Biochemist: The target is shikimate kinase from a SAR86 cluster bacterium.

Target sequence: MNIFIVGPMGSGKSTVGKIIANELFLSFLDTDDEIEKSTGVTIDWIFDLEGEEGFRKRESSILRDLAEKNSIVLSTGGGIILCDKNRDLLSARGTVFYLDTPIDIQLERTSKDQDRPLLKDGDPKQILTDLHEKREDLYHSVADYVVETSNKSSQEVANEIIKLVKSYG

Starting binder sequence: SREELIELAEKAMELAEEIMEKFPDSEYYELLKAMYEMLSRKRERIKKAASEEYYPYYREEFLKARNRLIEIYEELQ

Modelled complex:
Amino acid sequence: MNIFIVGPMGSGKSTVGKIIANELFLSFLDTDDEIEKSTGVTIDWIFDLEGEEGFRKRESSILRDLAEKNSIVLSTGGGIILCDKNRDLLSARGTVFYLDTPIDIQLERTSKDQDRPLLKDGDPKQILTDLHEKREDLYHSVADYVVETSNKSSQEVANEIIKLVKSYG
Amino acid sequence: SREELIELAEKAMELAEEIMEKFPDSEYYELLKAMYEMLSRKRERIKKAASEEYYPYYREEFLKARNRLIEIYEELQ
Repeated sequence: MNIFIVGPMGSGKSTVGKIIANELFLSFLDTDDEIEKSTGVTIDWIFDLEGEEGFRKRESSILRDLAEKNSIVLSTGGGIILCDKNRDLLSARGTVFYLDTPIDIQLERTSKDQDRPLLKDGDPKQILTDLHEKREDLYHSVADYVVETSNKSSQEVANEIIKLVKSYG
Repeated sequence: SREELIELAEKAMELAEEIMEKFPDSEYYELLKAMYEMLSRKRERIKKAASEEYYPYYREEFLKARNRLIEIYEELQ
């Protein structure tokens, strides 16, 4: 059983994913962490030297490796769904949960993190709004289930996913 | 084949709809709705151009969904 978590930056994917993995006795993985492990450098460094195009190539490559595994919870980068082959792989190899998070909550959570390459240059709220408009349909197109996160703790969001997975059998 | 997968998904969706119509107040209603939507989205991805190498994974998932729906239907009768 593979659980894949998609959604924008600031949606809590990694925190929620760690809770689910611990409670279901699955291995937790994060695509950004695995890219950093495989390259030996930070995501920020990859964007600075290789640009977004270079990062997306590495992101797709790491996803292919990780999706071959079983019994994982995978937290994915917010832009993972931009590539159609990534969406095919996510849909085929796991159960996909979209964490639908309002822009104001995304903004609040990302304001505490200074190392977000896509937010460096410009108004963070406008950038998050533009990303939402570009990506919303893609998240919905790949998601098996949508979880609204507003007014819920990471534990409550995780519990909702765990309950659904257990009820499915 | 692609057509066989689509038919399997559609038959499971019909079963989910039948259960929801017969038992609209069951404790499973939200799960049934969610399963219907998941089957529909994966069916659309198969129609659109999912790689044939992934067909065994889709087939396994659709069979699991169907078997779960049969279990729910039997429990509610």

Every structure and every effect on binding discussed here is computed, not measured.

What happens in the first trial, A49G+R68K?

Structural biologist: Predicted affinity holds about level, so the starting design remains the parent sequence. Binder position 49, in a loop, has no steady target contact as alanine or glycine. In helix 3, R68 hydrogen-bonds to the backbone of target S167 and rests against Y168, whereas the shorter lysine only grazes them. Those arginine contacts seem dispensable here.

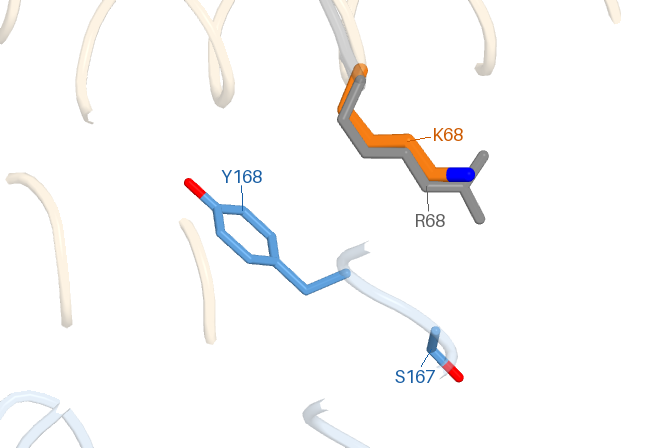
R68K beside target S167 and Y168, with the old side chain gray, the new one orange and target residues blue. These views use one predicted model apiece and draw its polar contacts as dashes; the discussion ignores those that don't recur across predictions.

Biochemist: What about K42Y, in binder helix 2?

Structural biologist: Computed binding goes down sharply, and the edit is dropped. K42 forms a salt bridge with target D144 and a hydrogen bond to the backbone of target S91. With tyrosine, the binder cannot be placed reliably. A bulky, neutral ring is probably a poor substitute for a flexible, positive side chain between those partners.

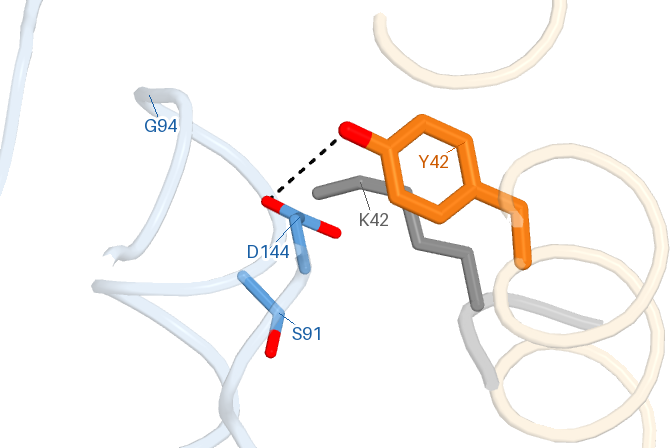
K42Y with target S91, G94 and D144.

Biochemist: And A49Y?

Structural biologist: Predicted binding is essentially unchanged, and the parent sequence stays. The tyrosine reaches from the loop to target D84, which alanine does not. Binder S51 and Y58 gain hydrogen bonds to target D88, and binder R45 gains one to the D84 backbone. However, R45 loses its salt bridge with D88, and binder R41 its bond to target A143. Gains and losses may cancel.

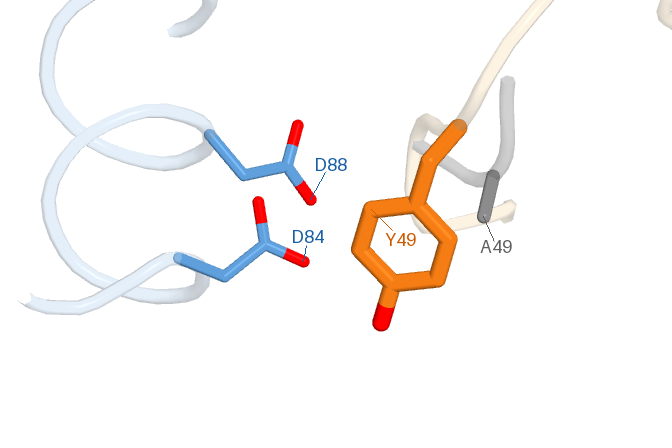
A49Y near target D84 and D88.

Biochemist: How does R45Q+R68N fare?

Structural biologist: It is a far poorer predicted binder and is set aside. In the parent sequence, R45 on helix 2 forms salt bridges with target D84 and D88, while also lying against the like-charged R87. The edits remove that charge and shorten the side chain reaching target S167 and Y168. No dependable complex emerges, and neither edit can be blamed individually.

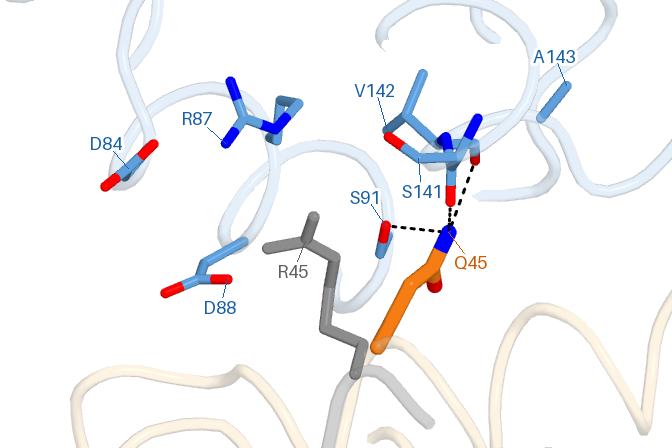
R45Q with target D84, R87, D88, S91 and S141.

Biochemist: What does R45Q+Y54D do?

Structural biologist: Predicted affinity falls steeply, so it is dropped too. Binder Y54, on helix 3, lies across D88, L89 and A92 of a target helix. Aspartate would replace that broad ring with a negative charge near D88, plausibly a mismatch, although the model is too uncertain to show it. R45Q is common to both losses but is not tested alone.

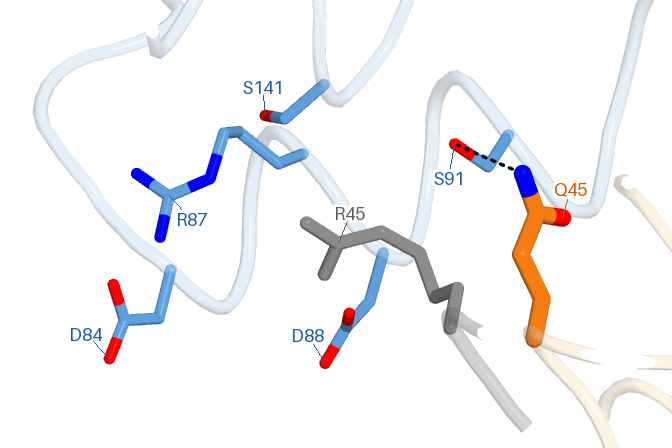
R45Q among target D84, R87, D88, S91 and S141.

Biochemist: Next is L31I+K42L.

Structural biologist: This pair is predicted to impair binding severely, and is discarded. Binder L31, on helix 2, sits against target S167, and isoleucine changes its branching. Leucine at 42 can supply neither the salt bridge to target D144 nor the hydrogen bond to S91. The binder finds no convincing position. Given K42Y, losing the lysine is the likelier cause, though L31I may contribute.

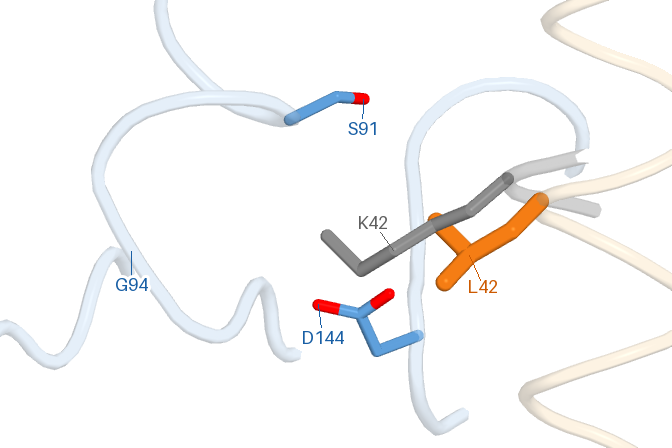
K42L with target S91, G94 and D144.

Biochemist: What comes of E61K, on helix 3?

Structural biologist: Computed binding hardly moves, and the edit is not kept. E61 only brushes target Y168. The lysine forms a salt bridge with target D144 and hydrogen-bonds to the backbones of S91 and G94, while binder K42 shifts to the S91 side chain and V142 backbone. The new lysine may merely share a site that K42 already satisfies.

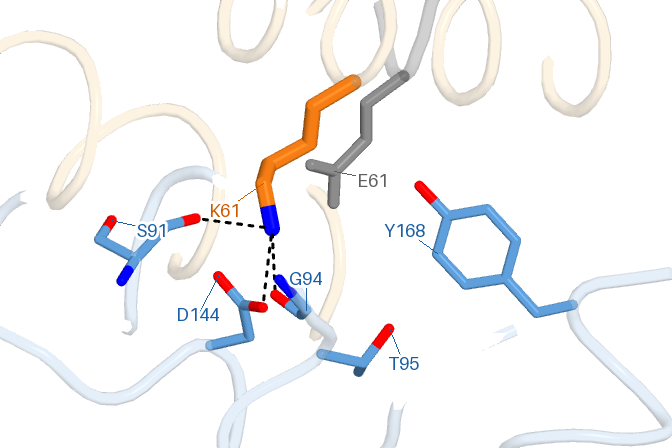
E61K with target S91, G94, T95, D144 and Y168.

Biochemist: And A65L?

Structural biologist: Predicted affinity stays about the same, as does the parent sequence. A65, on helix 3, just reaches target Y168, and leucine makes no lasting target contact despite its size. Binder L31 picks up contact with Y168, to no evident benefit.

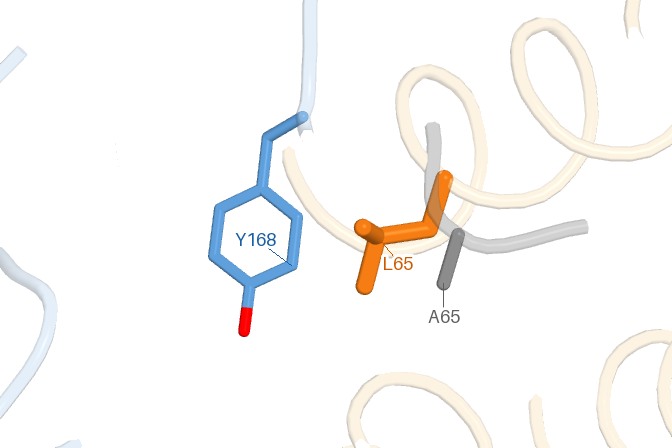
A65L near target Y168.

Biochemist: What is the effect of R41K?

Structural biologist: Predicted affinity rises greatly, and this becomes the parent sequence. On helix 2, R41 lies against the target loop at A143 and D144 and hydrogen-bonds to its backbone. Lysine bonds to the backbones of target H140 and A143 instead, without that packing. A slimmer side chain may let the helix settle more comfortably, but the contacts alone do not explain so large a gain.

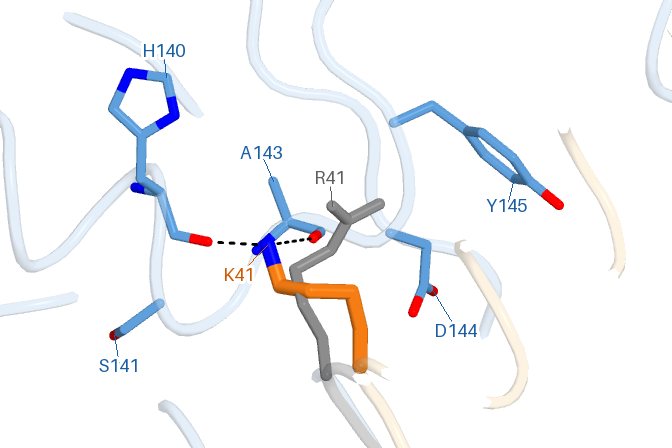
R41K with target H140, S141, A143, D144 and Y145.

Biochemist: How about L31H+A34Y, both on helix 2?

Structural biologist: Computed binding goes down, so neither is kept. H31 trades leucine's contact with target S167 for a hydrogen bond to the L164 backbone. A34 fits against target Y145 and bonds to it through its own backbone. Tyrosine spreads over target T95, F97, Y145 and L164, but loses that bond. Binder M35 and R68 also stop packing against target Y168, and binder M38 against Y145. The added bulk may push neighbouring residues off the surface.

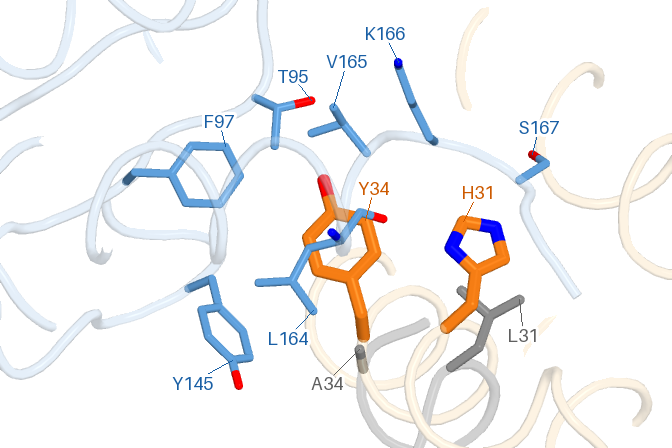
L31H+A34Y with target T95, F97, Y145, L164 and S167.

Biochemist: And M35F+M38I?

Structural biologist: The result is a much poorer predicted binder, and it is discarded. These helix 2 methionines cover nonpolar surface, M35 at target Y168 and M38 at target D144 and Y145. The replacements are hydrophobic too, yet no trustworthy arrangement is found. Shape probably matters, though the trial cannot say whether the ring at 35 or the branch at 38 is responsible.

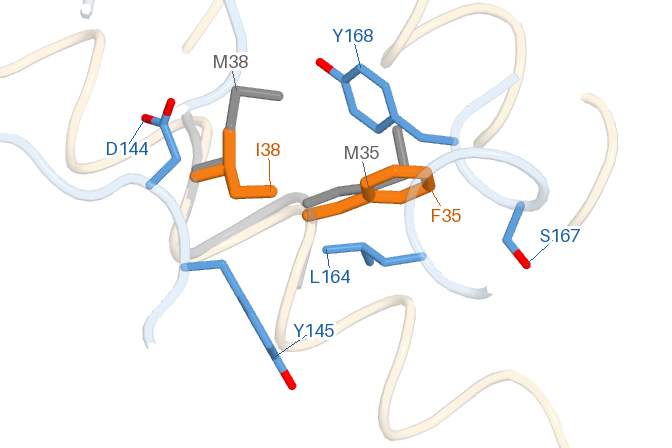
M35F+M38I with target D144, Y145, L164, S167 and Y168.

Biochemist: What happens with R45N+Y57F?

Structural biologist: The pair is predicted to improve binding, and both edits join the parent sequence. N45 gives up the salt bridges to target D84 and D88, but also escapes the positive R87. It keeps a hydrogen bond to the target S141 backbone, and touches and bonds to S91. On helix 3, F57 retains tyrosine's contact with target R93 and adds A92. Either edit could supply the gain, but the salt bridges are evidently not required.

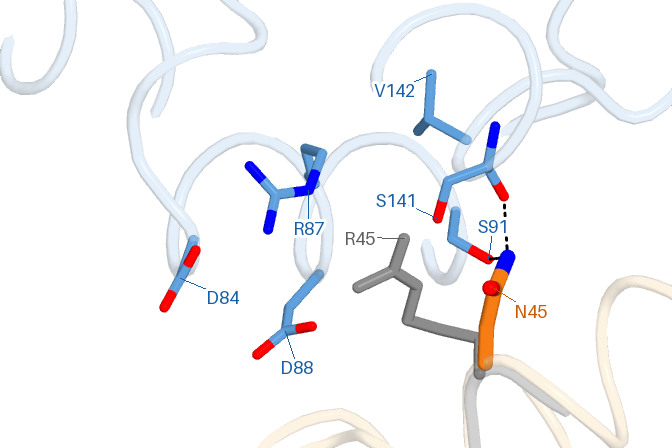
R45N with target D84, R87, D88, S91 and S141.

Biochemist: And K42Q+N45H?

Structural biologist: Computed binding goes down a long way, and the parent sequence stands. K42 here bonds to the backbones of target S91 and G94 and pairs with D144. Glutamine can donate hydrogen bonds but lacks the charge, while histidine puts a ring where N45 fits by target S91 and S141. The complex becomes too uncertain to read. This again suggests a need for K42, without clearing N45H.

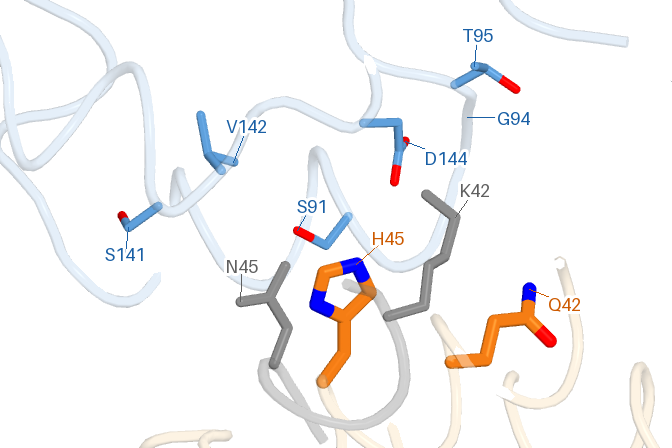
K42Q+N45H with target S91, G94, S141 and D144.

Biochemist: What does M38F+K41V give?

Structural biologist: A better predicted binder, which becomes the parent sequence. F38 keeps methionine's contacts with target D144 and Y145 and extends to T95, on a target strand. V41 gives up lysine's contacts with target H140 and A143 and nestles against D144. Binder K42 gains packing on target S91, and binder Y58 bonds to the target A92 backbone, although N45 loses its bond to S91. A closer nonpolar fit may explain the gain, which belongs to the pair.

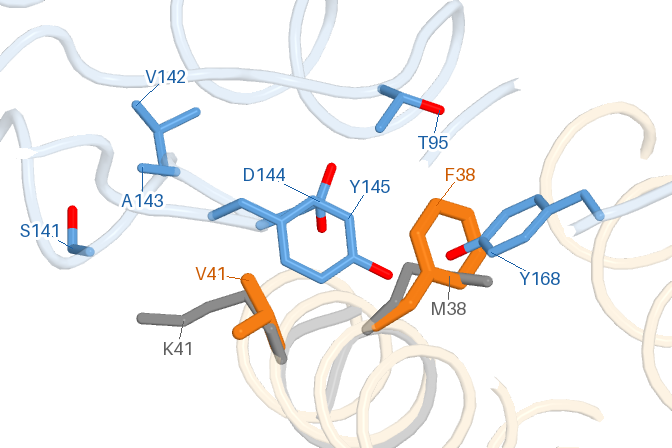
M38F+K41V with target T95, A143, D144, Y145 and Y168.

Biochemist: How does E37K+S51A turn out?

Structural biologist: Predicted affinity falls heavily, and both edits are dropped. E37, on helix 2, skims target Y145, and lysine only skims D144 and V146. Loop position 51 has no steady contact either way, and binder N45 even regains its bond to target S91. The contacts do not account for this loss.

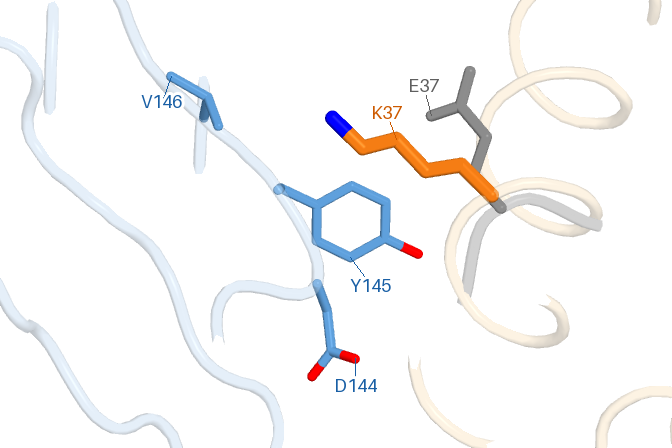
E37K near target D144, Y145 and V146.

Biochemist: What about A49Y+E61Q?

Structural biologist: It is predicted to impair binding and is not carried forward. A49 now grazes target D88, while tyrosine lies against both R87 and D88. Q61 bonds to the backbones of target S91 and A92, where glutamate had no steady contact. Despite other gains nearby, binder N45 loses its bond to the target S141 backbone, and binder Y58 its bond to A92. The new contacts may displace more useful ones.

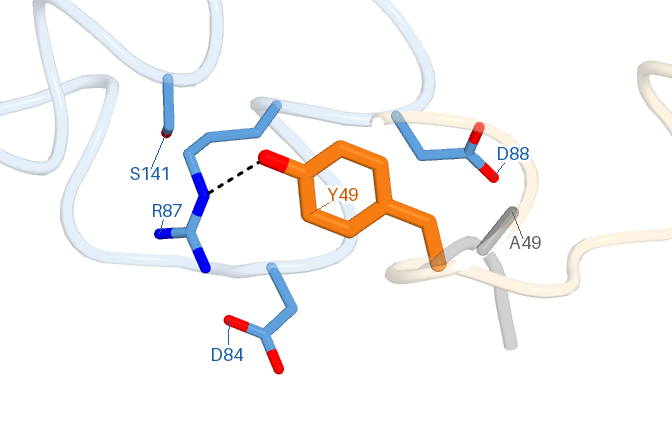
A49Y with target D84, R87, D88 and S141.

Biochemist: And A34N?

Structural biologist: Computed binding goes down, so alanine stays. Asparagine preserves the hydrogen bond from the binder backbone to target Y145, but loses alanine's packing against that residue. Binder N45 regains its bond to target S91 without making up the difference. Together with the trial containing A34Y, this suggests that a small nonpolar side chain fits best here.

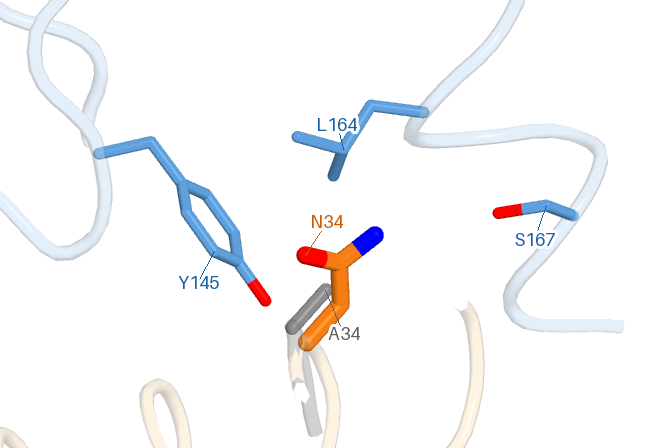
A34N with target Y145, L164 and S167.

Biochemist: What happens with F38M+A49Y?

Structural biologist: Predicted affinity falls, and the parent sequence is retained. M38 touches target D144, Y145 and Y168 but misses T95. Y49 lies against target D84, R87 and D88 and hydrogen-bonds to R87. Meanwhile, binder A34 loses its bond to target Y145, V41 its packing on D144, and K42 its packing on S91. Since A49Y alone is neutral in the starting design, losing the phenylalanine is a plausible cause, though not an isolated one.

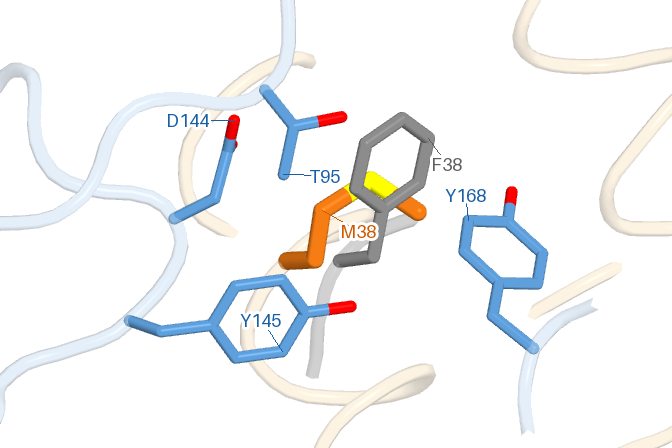
F38M with target T95, D144, Y145 and Y168.

Biochemist: Which design is best overall?

Structural biologist: The one carrying M38F+R41V+R45N+Y57F, with position 41 reached by way of lysine. It is a far better predicted binder than the start, and its interface is modelled with confidence.

Final binder sequence: SREELIELAEKAMELAEEIMEKFPDSEYYELLKAMYEFLSVKRENIKKAASEEYYPFYREEFLKARNRLIEIYEELQ

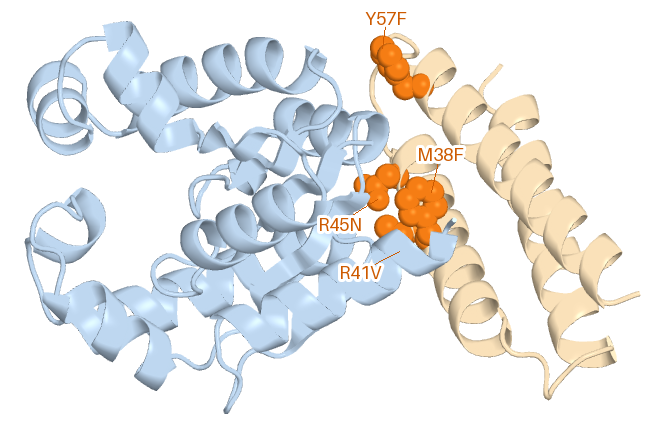
The whole final complex, with the target pale blue, the binder pale orange and side chains that differ from the start as orange spheres.

Biochemist: What does this target want from a binder?

Structural biologist: The predictions favor a lysine at binder position 42, pairing with target D144 and bonding to the backbones of S91 and G94. Every design that replaces it fares far worse. Around it, they favor a fitted nonpolar face on helix 2: small A34 against target Y145, aromatic F38 across T95, D144 and Y145, compact V41 on D144, and L31 and M35 by Y168. Position 45 does well with a short, neutral asparagine near target S91 and S141, though its benefit is not separated from Y57F.

On helix 3, the favored design lays aromatic Y54, F57 and Y58 over the target helix from L89 to R93, with Y58 also hydrogen-bonding to S91 and A92. Binder R68 reaches the target Y168 backbone, but lysine appears tolerable there.

The predictions argue against arginine at 41 and larger side chains at 34. They also call for caution with the pairs M35F+M38I and E37K+S51A and with designs containing R45Q. Extra contacts from positions 49 and 61 bring no predicted gain, so preserving the fit around target S91, D144 and Y145 looks more useful than enlarging the interface.